This nanobody faces a mixed surface. Its target site offers two exposed tryptophans, which call for flat, greasy partners, but they sit among acidic side chains, an arginine and a stretch of open backbone, which call for polar or charged ones. A good binder has to satisfy both demands at once, often with a single side chain.

The target is the Gll1082 protein from Gloeobacter, and the binder is a 118-residue VHH, numbered sequentially along the chain shown.

Target sequence: MRAKKPEMAKAGASGVRGGAGEHDRYFVAVLPPGVIAQEVERIQQIFADHFASCGALRSPPHITLQPPFEWPAAEREWLEDCLLNFADKQPRFVVALSGFAAFPPRVIYIDVVANAALEALQISLAERFERVLGVVERSRSRRYVPHMTVAFRDLTQENFARAWPQFKDRPLSMEFAVHRLTLLMHGGGRWQVCKEFALQP

Starting binder sequence: QVQLVESGGGLVQAGGSLRLSCAASGSIFSIYRVGWYRQAPGKERELVAAIVIEYGITYYADSVKGRFTISRDNAKNTVYLQMNSLKPEDTAVYYCAAHDVVTKKTYWGQGTQVTVSS

The predicted pose of the binder on its target:
Amino acid sequence: MRAKKPEMAKAGASGVRGGAGEHDRYFVAVLPPGVIAQEVERIQQIFADHFASCGALRSPPHITLQPPFEWPAAEREWLEDCLLNFADKQPRFVVALSGFAAFPPRVIYIDVVANAALEALQISLAERFERVLGVVERSRSRRYVPHMTVAFRDLTQENFARAWPQFKDRPLSMEFAVHRLTLLMHGGGRWQVCKEFALQP
Amino acid sequence: QVQLVESGGGLVQAGGSLRLSCAASGSIFSIYRVGWYRQAPGKERELVAAIVIEYGITYYADSVKGRFTISRDNAKNTVYLQMNSLKPEDTAVYYCAAHDVVTKKTYWGQGTQVTVSS
């Protein structure tokens, strides 16, 4: 794994604000509709209030497709153009959420029912990002485990042990149509929606 | 190290054309993409067009689509920007930038002035 890039200022003379010297952080995801998002946020809030895990609240509820990456601020329109052209050739599909699962000892998430369309989308997006943008994921895992995080890395092992028995058998069943991809950008300590791209009708 | 030398700038009437060149030398084997940026006085530097060297995939800002064409000649290690139907709004210093996918460094040319008179 490469270290986080410190690529700064190479592009800019002193006092010149060049996008090549500044990088923003992004990720690409599928977001649930408002009613489902509100229910997931309520669950995330339980982890913040009762298990000292606030990390999941630093982004809207989502299923990640492309993990966080850095991209030059001056080239944002290229990133958006890549996503636009990709998304408008991808079919819409339905996602089902069912119960809870974990990546012990730090992550609890809402499980995504096995979904061939979602898996194909993830693979195709990764291939497009590598070929068009030169953004390369960690190449070791071909296994994509889609999930909607409700407790994240600030969940202590002790609090995981307290929380997980309460959630592991808790029923949850929700379903939504995926009509778009969402680009999120990091700013001010949280992730915010930057732009959305419609899938093929 | 990578060195980039731009040429082809100048003064042109609105509606005219110019062709910019960006000649690359040095350790260029891991240069993945080359972009043309421009910066007008008092404005931020903006990406105008880019090309992925290996695949020839191109990008154009909306403001220049249909008027500008980026191309490459890999034998000469040169990237071109053909600028047609120039407008006064295209007046800026144009910079070539090359991005190295291995080192993550961006190398810049010195810039070339393009001035479009009305």
């Amino acid at each position: 794994m490469r270290a986080k890039k410190p690529e700064m200022a190479k592009a800019g003379a002193s006092g010149v604000r060049g996008g090549a010297g500044e990088h923003d952080r992004y990720f690409v995801a599928v977001l649930p509709p408002g009613v489902i998002a509100q229910e997931v946020e309520r669950i995330q809030q339980i982890f913040a209030d009762h298990f000292a895990s606030c990390g999941a609240l630093r982004s809207p509820p989502h299923i990640t497709l492309q993990p966080p990456f850095e991209w030059p601020a001056a080239e944002r329109e290229w990133l958006e153009d890549c996503l636009l052209n990709f998304a408008d050739k991808q079919p819409r599909f339905v996602v089902a959420l069912s119960g809870f699962a974990a990546f012990p000892p730090r992550v609890i998430y809402i499980d995504v029912v096995a979904n061939a369309a979602l898996e194909a989308l993830q693979i195709s997006l990764a291939e497009r990002f590598e070929r068009v943008l030169g953004v390369v994921e960690r190449s070791r895992s071909r296994r994509y485990v889609p999930h909607m995080t409700v407790a994240f890395r600030d969940l202590t092992q002790e609090n995981f042990a307290r929380a997980w028995p309460q959630f592991k058998d808790r029923p949850l069943s929700m379903e939504f149509a995926v009509h778009r991809l969402t680009l999120l950008m990091h700013g001010g300590g949280r992730w915010q929606v930057c732009k959305e791209f419609a899938l093929q009708p | 190290q990578v060195q980039l030398v731009e040429s082809g700038g100048g003064l042109v009437q609105a509606g005219g054309s110019l062709r910019l060149s960006c000649a690359a030398s040095g350790s260029i084997f891991s240069i993945y993409r080359v972009g043309w940026y421009r910066q007008a006085p008092g404005k931020e530097r903006e990406l105008v067009a880019a090309i992925v060297i290996e695949y020839g995939i191109t990008y154009y800002a909306d403001s220049v689509k249909g008027r500008f064409t980026i191309s490459r000649d890999n034998a000469k290690n040169t990237v071109y920007l053909q600028m047609n139907s120039l407008k006064p709004e295209d007046t800026a210093v144009y910079y070539c930038a090359a991005h190295d996918v291995v080192t993550k460094k961006t190398y810049w040319g010195q810039g070339t002035q393009v001035t479009v008179s009305s």

Both the structures and the verdicts on binding here are computed from predicted models, not measured at the bench.

In the starting model, binder Arg33 lies on target Trp71 and Trp78 and forms a salt bridge with Glu75. Binder Tyr55, Ile57 and Tyr59, all in CDR2, line up along target Arg131, Val132, Trp78 and their neighbors. Each mutant below is compared with the baseline, the best design so far.

## Mutant 1: position 32

Q: Tyr32 in CDR1 hydrogen-bonds to the backbone of target Glu130 and Arg131 and rests against Gly134. What does the substitution tyrosine 32 to asparagine do?

A: It is predicted to stabilize the complex by a large margin, and the mutant becomes the baseline. Asn32 now hydrogen-bonds to the backbone of Gly134, and the pose shifts. Binder Val52 gains contact with Leu133 and Gly134, while Tyr59 loses Glu77 and Asp81 but keeps Trp78. A likely reason is size: a small polar side chain can still serve the backbone while taking up less room.

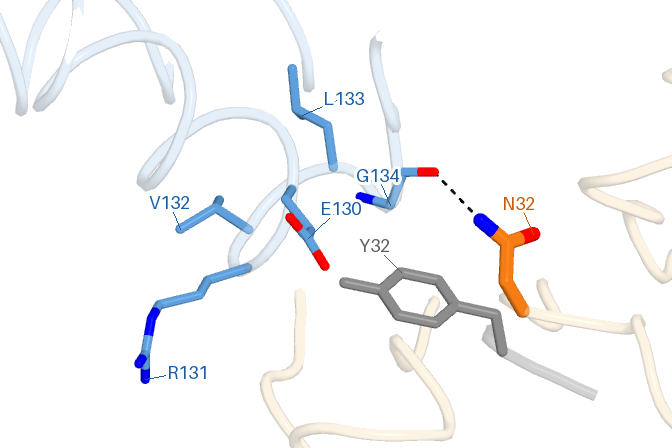
Tyrosine 32 to asparagine near target Glu130, Arg131, Val132, Leu133 and Gly134, with the old side chain gray, the new one orange and the target's residues blue. Here and below, any dashes link polar atoms that lie close in one sampled model; the text counts only contacts that most of the models share.

## Mutant 2: positions 57 and 59

Q: In CDR2, Ile57 packs against target Arg131 and Tyr59 against Trp78. Can isoleucine 57 to valine and tyrosine 59 to isoleucine, made together, keep that surface covered?

A: Predicted binding is sharply reduced, and the baseline stays. The model no longer places either residue reliably, so there are no new contacts to read. Losing the aromatic ring opposite Trp78 may matter, but the pair cannot be separated here.

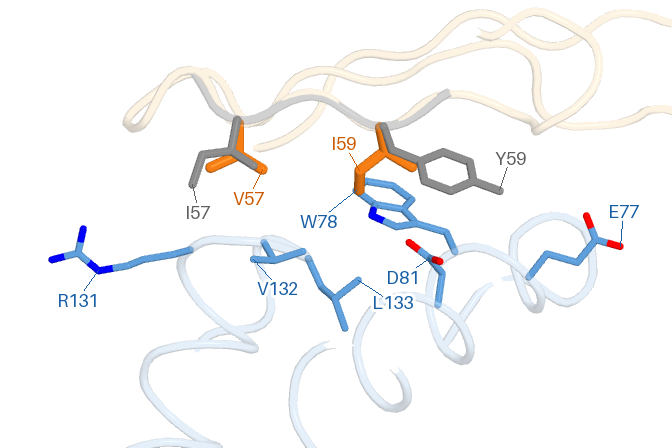
Isoleucine 57 to valine and tyrosine 59 to isoleucine, laid onto the earlier pose near target Trp78, Arg131 and Val132.

## Mutant 3: positions 55 and 59

Q: Tyr55 hydrogen-bonds to target Glu130 and packs on Glu130 and Arg131; Tyr59 covers Trp78. What follows from tyrosine 55 to isoleucine with tyrosine 59 to phenylalanine?

A: This mutant is expected to hurt badly, so the baseline is kept. Neither new side chain has a trustworthy position. Both substitutions remove a hydroxyl, and the one at 55 also removes a ring; perhaps the lost polarity is costly, though the blame cannot be divided.

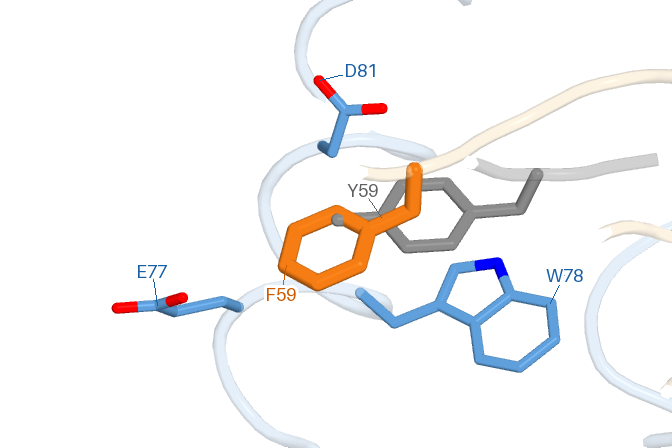
Tyrosine 59 to phenylalanine beside target Glu77, Trp78 and Asp81.

## Mutant 4: positions 55 and 57

Q: Tyr55 still holds Glu130 and Arg131, with Ile57 next to it on Arg131. Would the flexible, greasy side chains of tyrosine 55 to leucine and isoleucine 57 to methionine do as well?

A: The modelled interface deteriorates severely, and the baseline does not change. Again the prediction settles on no clear arrangement. Leucine cannot hydrogen-bond to Glu130 through its side chain, which is a plausible part of the problem, but the methionine came with it.

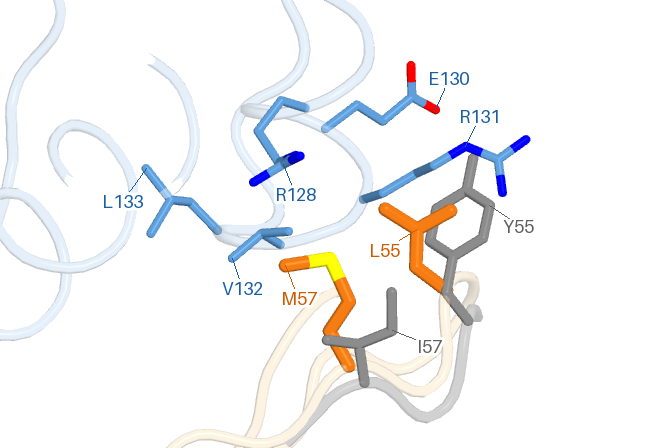
Tyrosine 55 to leucine and isoleucine 57 to methionine, laid onto the earlier pose near target Glu130, Arg131 and Val132.

## Mutant 5: position 55

Q: Tyrosine 55 to phenylalanine keeps the ring and removes only the hydroxyl. Tyr55 uses both, packing on target Glu130 and Arg131 and hydrogen-bonding to Glu130. Is the ring enough?

A: Apparently not: the substitution is predicted to be strongly deleterious, and the baseline remains. No dependable contacts can be read for Phe55. As this is a single change, the loss points to the hydroxyl, probably through its hydrogen bond to Glu130.

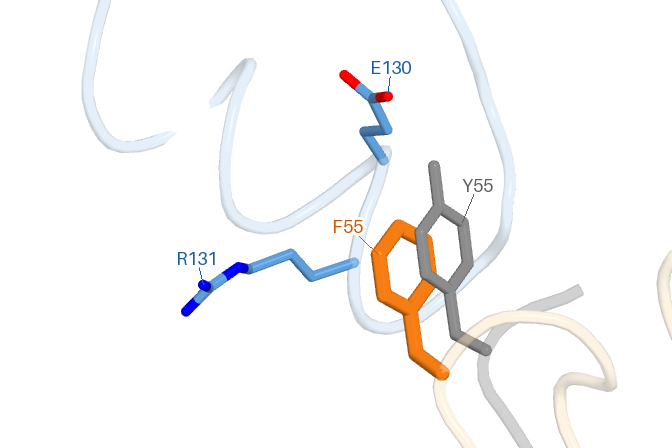
Tyrosine 55 to phenylalanine near target Glu130 and Arg131.

## Mutant 6: positions 104 and 106

Q: In CDR3, Lys104 has no lasting contact with the target, and Thr106 only grazes His23. What happens with lysine 104 to asparagine and threonine 106 to methionine?

A: Predicted binding is improved, and this double mutant becomes the baseline. Asn104 hydrogen-bonds to target Glu70, while Met106 lightly touches Ala20, His23 and Glu75. The new polar contact is a reasonable explanation, but the two substitutions were never tested apart.

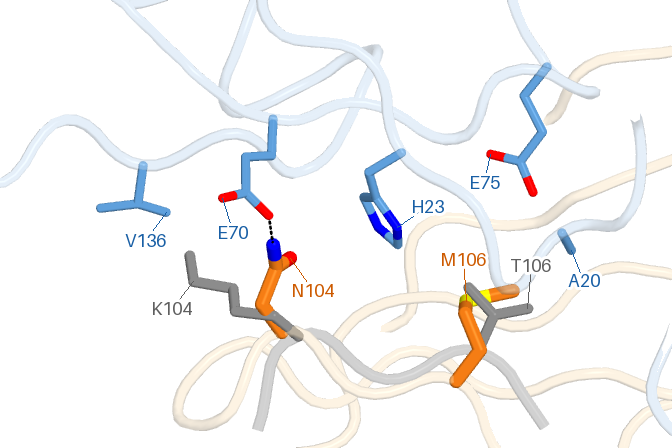
Lysine 104 to asparagine and threonine 106 to methionine near target Ala20, His23, Glu70 and Glu75.

## Mutant 7: positions 32 and 101

Q: Asn32 hydrogen-bonds to the backbone of target Gly134, and Val101 in CDR3 makes slight contact with the same glycine. How does the complex respond to asparagine 32 to aspartate plus valine 101 to isoleucine?

A: The pair is predicted to destabilize the complex strongly, leaving the baseline in place. The new side chains have no reliable placement. Aspartate is close to asparagine in size but brings a negative charge to a site that already has acidic Glu130, which may be unfavorable; the isoleucine could also contribute.

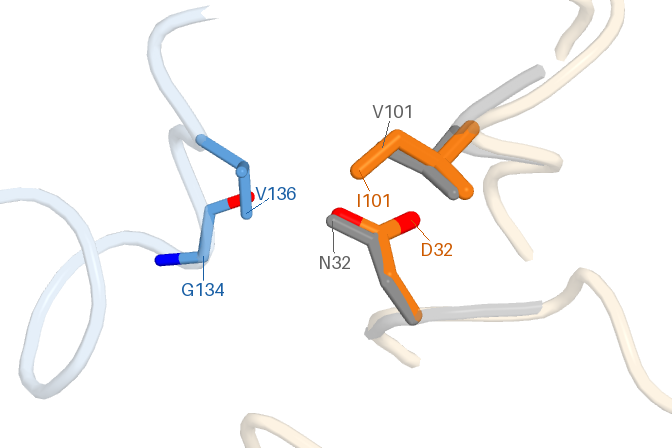
Asparagine 32 to aspartate and valine 101 to isoleucine, laid onto the earlier pose near target Gly134 and Val136.

## Mutant 8: position 55

Q: Tyr55 packs on target Glu130 and Arg131 and hydrogen-bonds to Glu130. Can tyrosine 55 to asparagine, polar but much smaller, replace it?

A: It is expected to hurt a great deal, and the baseline holds. This time the contacts are visible: Asn55 hydrogen-bonds to the backbone of Arg131, but the packing and the Glu130 bond are gone. The pose shifts, and Asn32 loses its bond to Gly134. Gains elsewhere, including Arg33 to the backbone of Leu133, do not make up for it. Asparagine is probably too small to cover this surface.

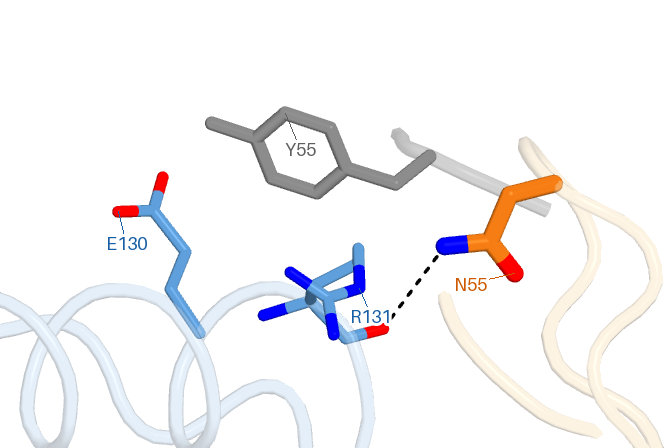
Tyrosine 55 to asparagine near target Glu130 and Arg131.

## Mutant 9: position 59

Q: Tyr59 lies against target Trp78. What if tyrosine 59 to valine puts a small, branched side chain there?

A: The modelled interface deteriorates markedly, so the baseline is unchanged. Val59 has no settled position in the model. With only one substitution made, the likely cause is the loss of a broad aromatic surface against the tryptophan.

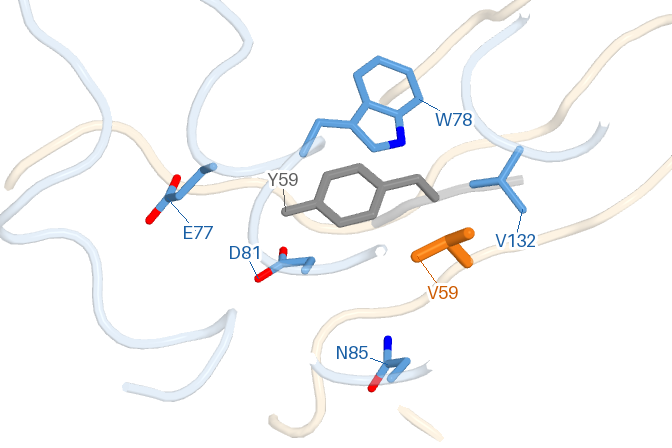
Tyrosine 59 to valine near target Glu77, Trp78, Asp81 and Val132.

## Mutant 10: positions 33 and 52

Q: Arg33 packs on target Trp71 and Trp78 and forms a salt bridge with Glu75, while Val52 touches Trp78, Leu133 and Gly134. Do arginine 33 to phenylalanine and valine 52 to isoleucine suit this greasy corner better?

A: Together they are predicted to be highly deleterious, and the baseline stands. No confident contacts replace the old ones. Phenylalanine could face the tryptophans but cannot answer the charge of Glu75, a likely weakness; the share due to isoleucine is unknown.

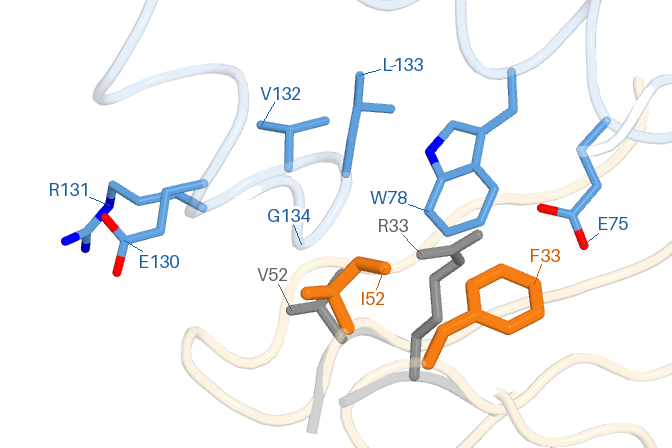
Arginine 33 to phenylalanine and valine 52 to isoleucine, laid onto the earlier pose near target Glu75, Trp78, Leu133 and Gly134.

## Mutant 11: position 57

Q: Ile57 packs on target Arg131 and Val132. What is the effect of isoleucine 57 to threonine, which trades some grease for a hydroxyl?

A: This substitution is expected to help, and it is carried into the baseline. Thr57 keeps its contact with Val132 and hydrogen-bonds to the backbone of Arg131, with some shift in the pose. The added polar contact probably repays the lost hydrophobic surface.

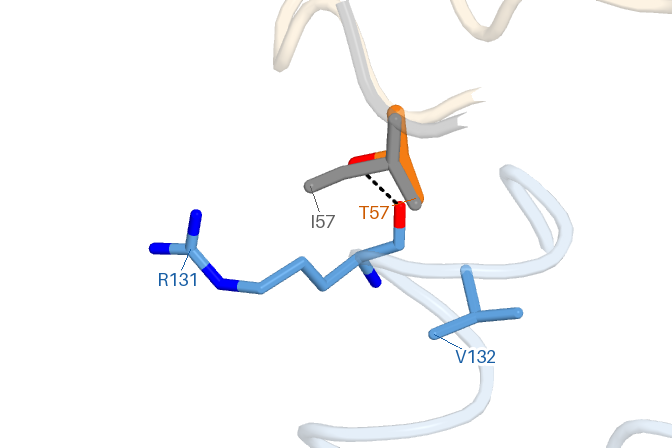
Isoleucine 57 to threonine near target Arg131 and Val132.

## Mutant 12: position 55

Q: Tyr55 continues to pack on target Glu130 and Arg131 and to hydrogen-bond to Glu130. Could tyrosine 55 to glutamine, longer than asparagine, do the same work?

A: Predicted binding is reduced, though less drastically than with the other substitutions at this position, and the baseline stays. Gln55 still packs on Arg131 but loses Glu130. Binder Glu54 also moves away from the like charge of Glu130, yet that relief does not rescue the mutant. The missing aromatic ring is a probable reason.

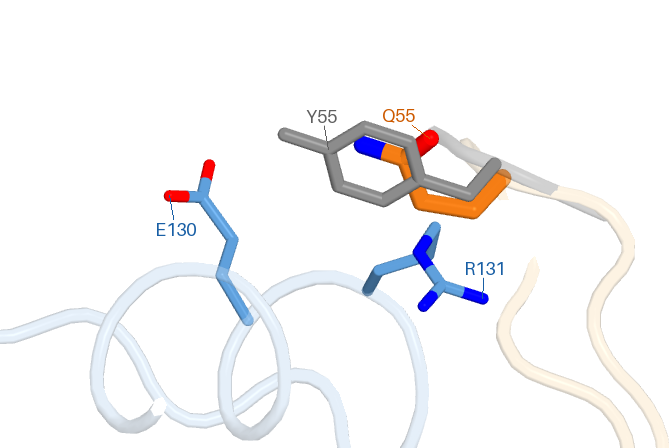
Tyrosine 55 to glutamine near target Glu130 and Arg131.

## Mutant 13: position 33

Q: Arg33 spans target Trp71, Trp78 and Glu75. Is a short polar side chain, from arginine 33 to threonine, sufficient?

A: The complex is predicted to be strongly destabilized, and the baseline is retained. Thr33 cannot be placed with confidence. It is small and uncharged, so it likely gives up both the cover over the tryptophans and the pairing with Glu75.

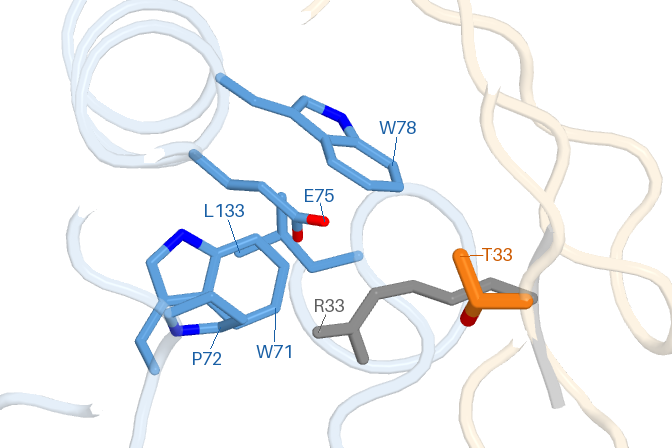
Arginine 33 to threonine, laid onto the earlier pose near target Trp71, Glu75 and Trp78.

## Mutant 14: positions 50 and 55

Q: Ala50 packs on target Trp78, and Tyr55 holds Glu130 and Arg131. Can alanine 50 to tyrosine add enough aromatic surface to offset tyrosine 55 to phenylalanine?

A: No gain appears: the pair is predicted to be severely deleterious, and the baseline persists. The model gives no firm position for either residue. Phenylalanine at 55 already did this much harm alone, so the effect of Tyr50 remains unclear.

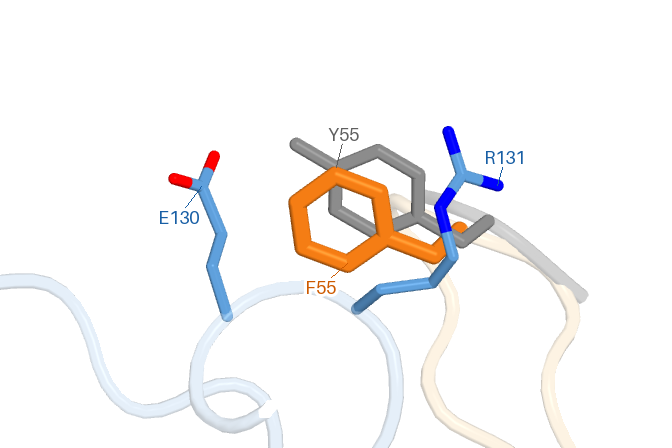
Tyrosine 55 to phenylalanine, laid onto the earlier pose near target Glu130 and Arg131.

## Mutant 15: positions 33 and 59

Q: Arg33 covers target Trp71 and Trp78 and pairs with Glu75; Tyr59 covers Trp78. What do arginine 33 to histidine and tyrosine 59 to tryptophan do together?

A: The modelled interface improves, and the mutant becomes the baseline. His33 keeps both tryptophans and hydrogen-bonds to Glu75. Trp59 packs on Glu77 and Trp78 and hydrogen-bonds to Asp81. The pose shifts, moving Asn32's hydrogen bond to the backbone of Leu133. Both new side chains combine aromatic surface with polarity, which plausibly suits this site, but neither can claim the gain alone.

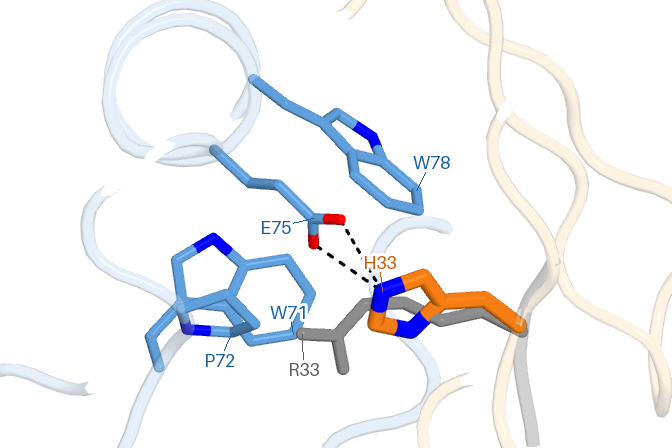
Arginine 33 to histidine near target Trp71, Pro72, Glu75 and Trp78, with the old binder laid onto the new pose.

## Mutant 16: position 54

Q: Glu54 in CDR2 forms a salt bridge with target Arg2. How much is lost when glutamate 54 to glutamine removes the charge?

A: The substitution is predicted to be neutral, so the baseline is not replaced. Gln54 makes no lasting contact and the pose shifts. The contacts do not explain why losing a salt bridge costs so little.

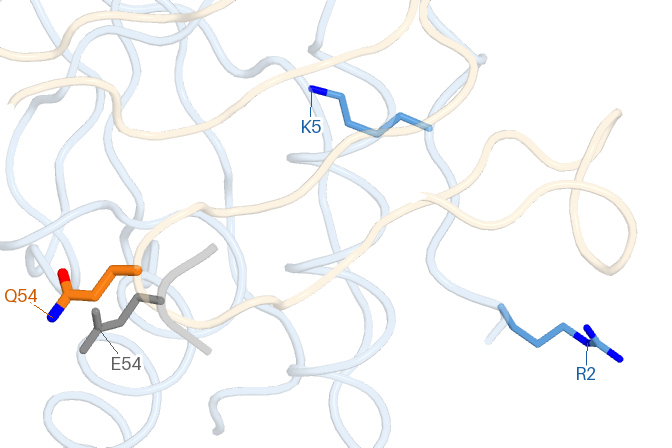
Glutamate 54 to glutamine near target Arg2 and Lys5.

## What this target wants from a binder

The best design is the baseline set by the histidine 33 and tryptophan 59 pair, with a large predicted improvement over the start.

Final binder sequence: QVQLVESGGGLVQAGGSLRLSCAASGSIFSINHVGWYRQAPGKERELVAAIVIEYGTTWYADSVKGRFTISRDNAKNTVYLQMNSLKPEDTAVYYCAAHDVVTNKMYWGQGTQVTVSS

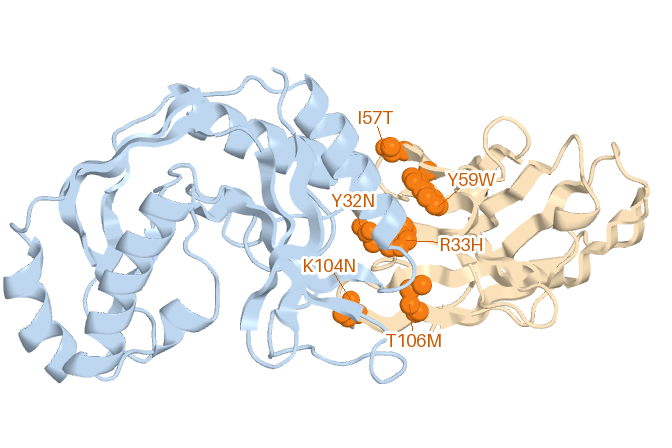
The whole final complex, with the target pale blue, the binder pale orange and the side chains that differ from the start as orange spheres.

The predictions favor a CDR2 that mixes rings with polar groups. Position 55 is the clearest case: tyrosine serves target Glu130 and Arg131 with both ring and hydroxyl, and every replacement tried there fares worse, alone or in company. Position 59 wants a broad aromatic against Trp78. Valine fails alone, and tryptophan does well alongside histidine 33; phenylalanine was tried only with a harmful partner, so it remains open. At position 57, threonine is favored for reaching the backbone of Arg131 while still touching Val132.

In CDR1, position 33 needs a side chain that covers Trp71 and Trp78 and also answers Glu75. Arginine and histidine both do so, whereas threonine does not; phenylalanine failed in a pair. Position 32 favors small, neutral asparagine facing the backbone near Leu133 and Gly134, and aspartate there is a doubtful choice, though it was tested only with a second change.

In CDR3, asparagine 104 facing His23 and Glu70 looks useful, with its credit shared with methionine 106. The charge at position 54 seems dispensable. Above all, the predictions advise against purely greasy replacements where the binder must also meet an acidic side chain, and against small ones where it must cover a tryptophan.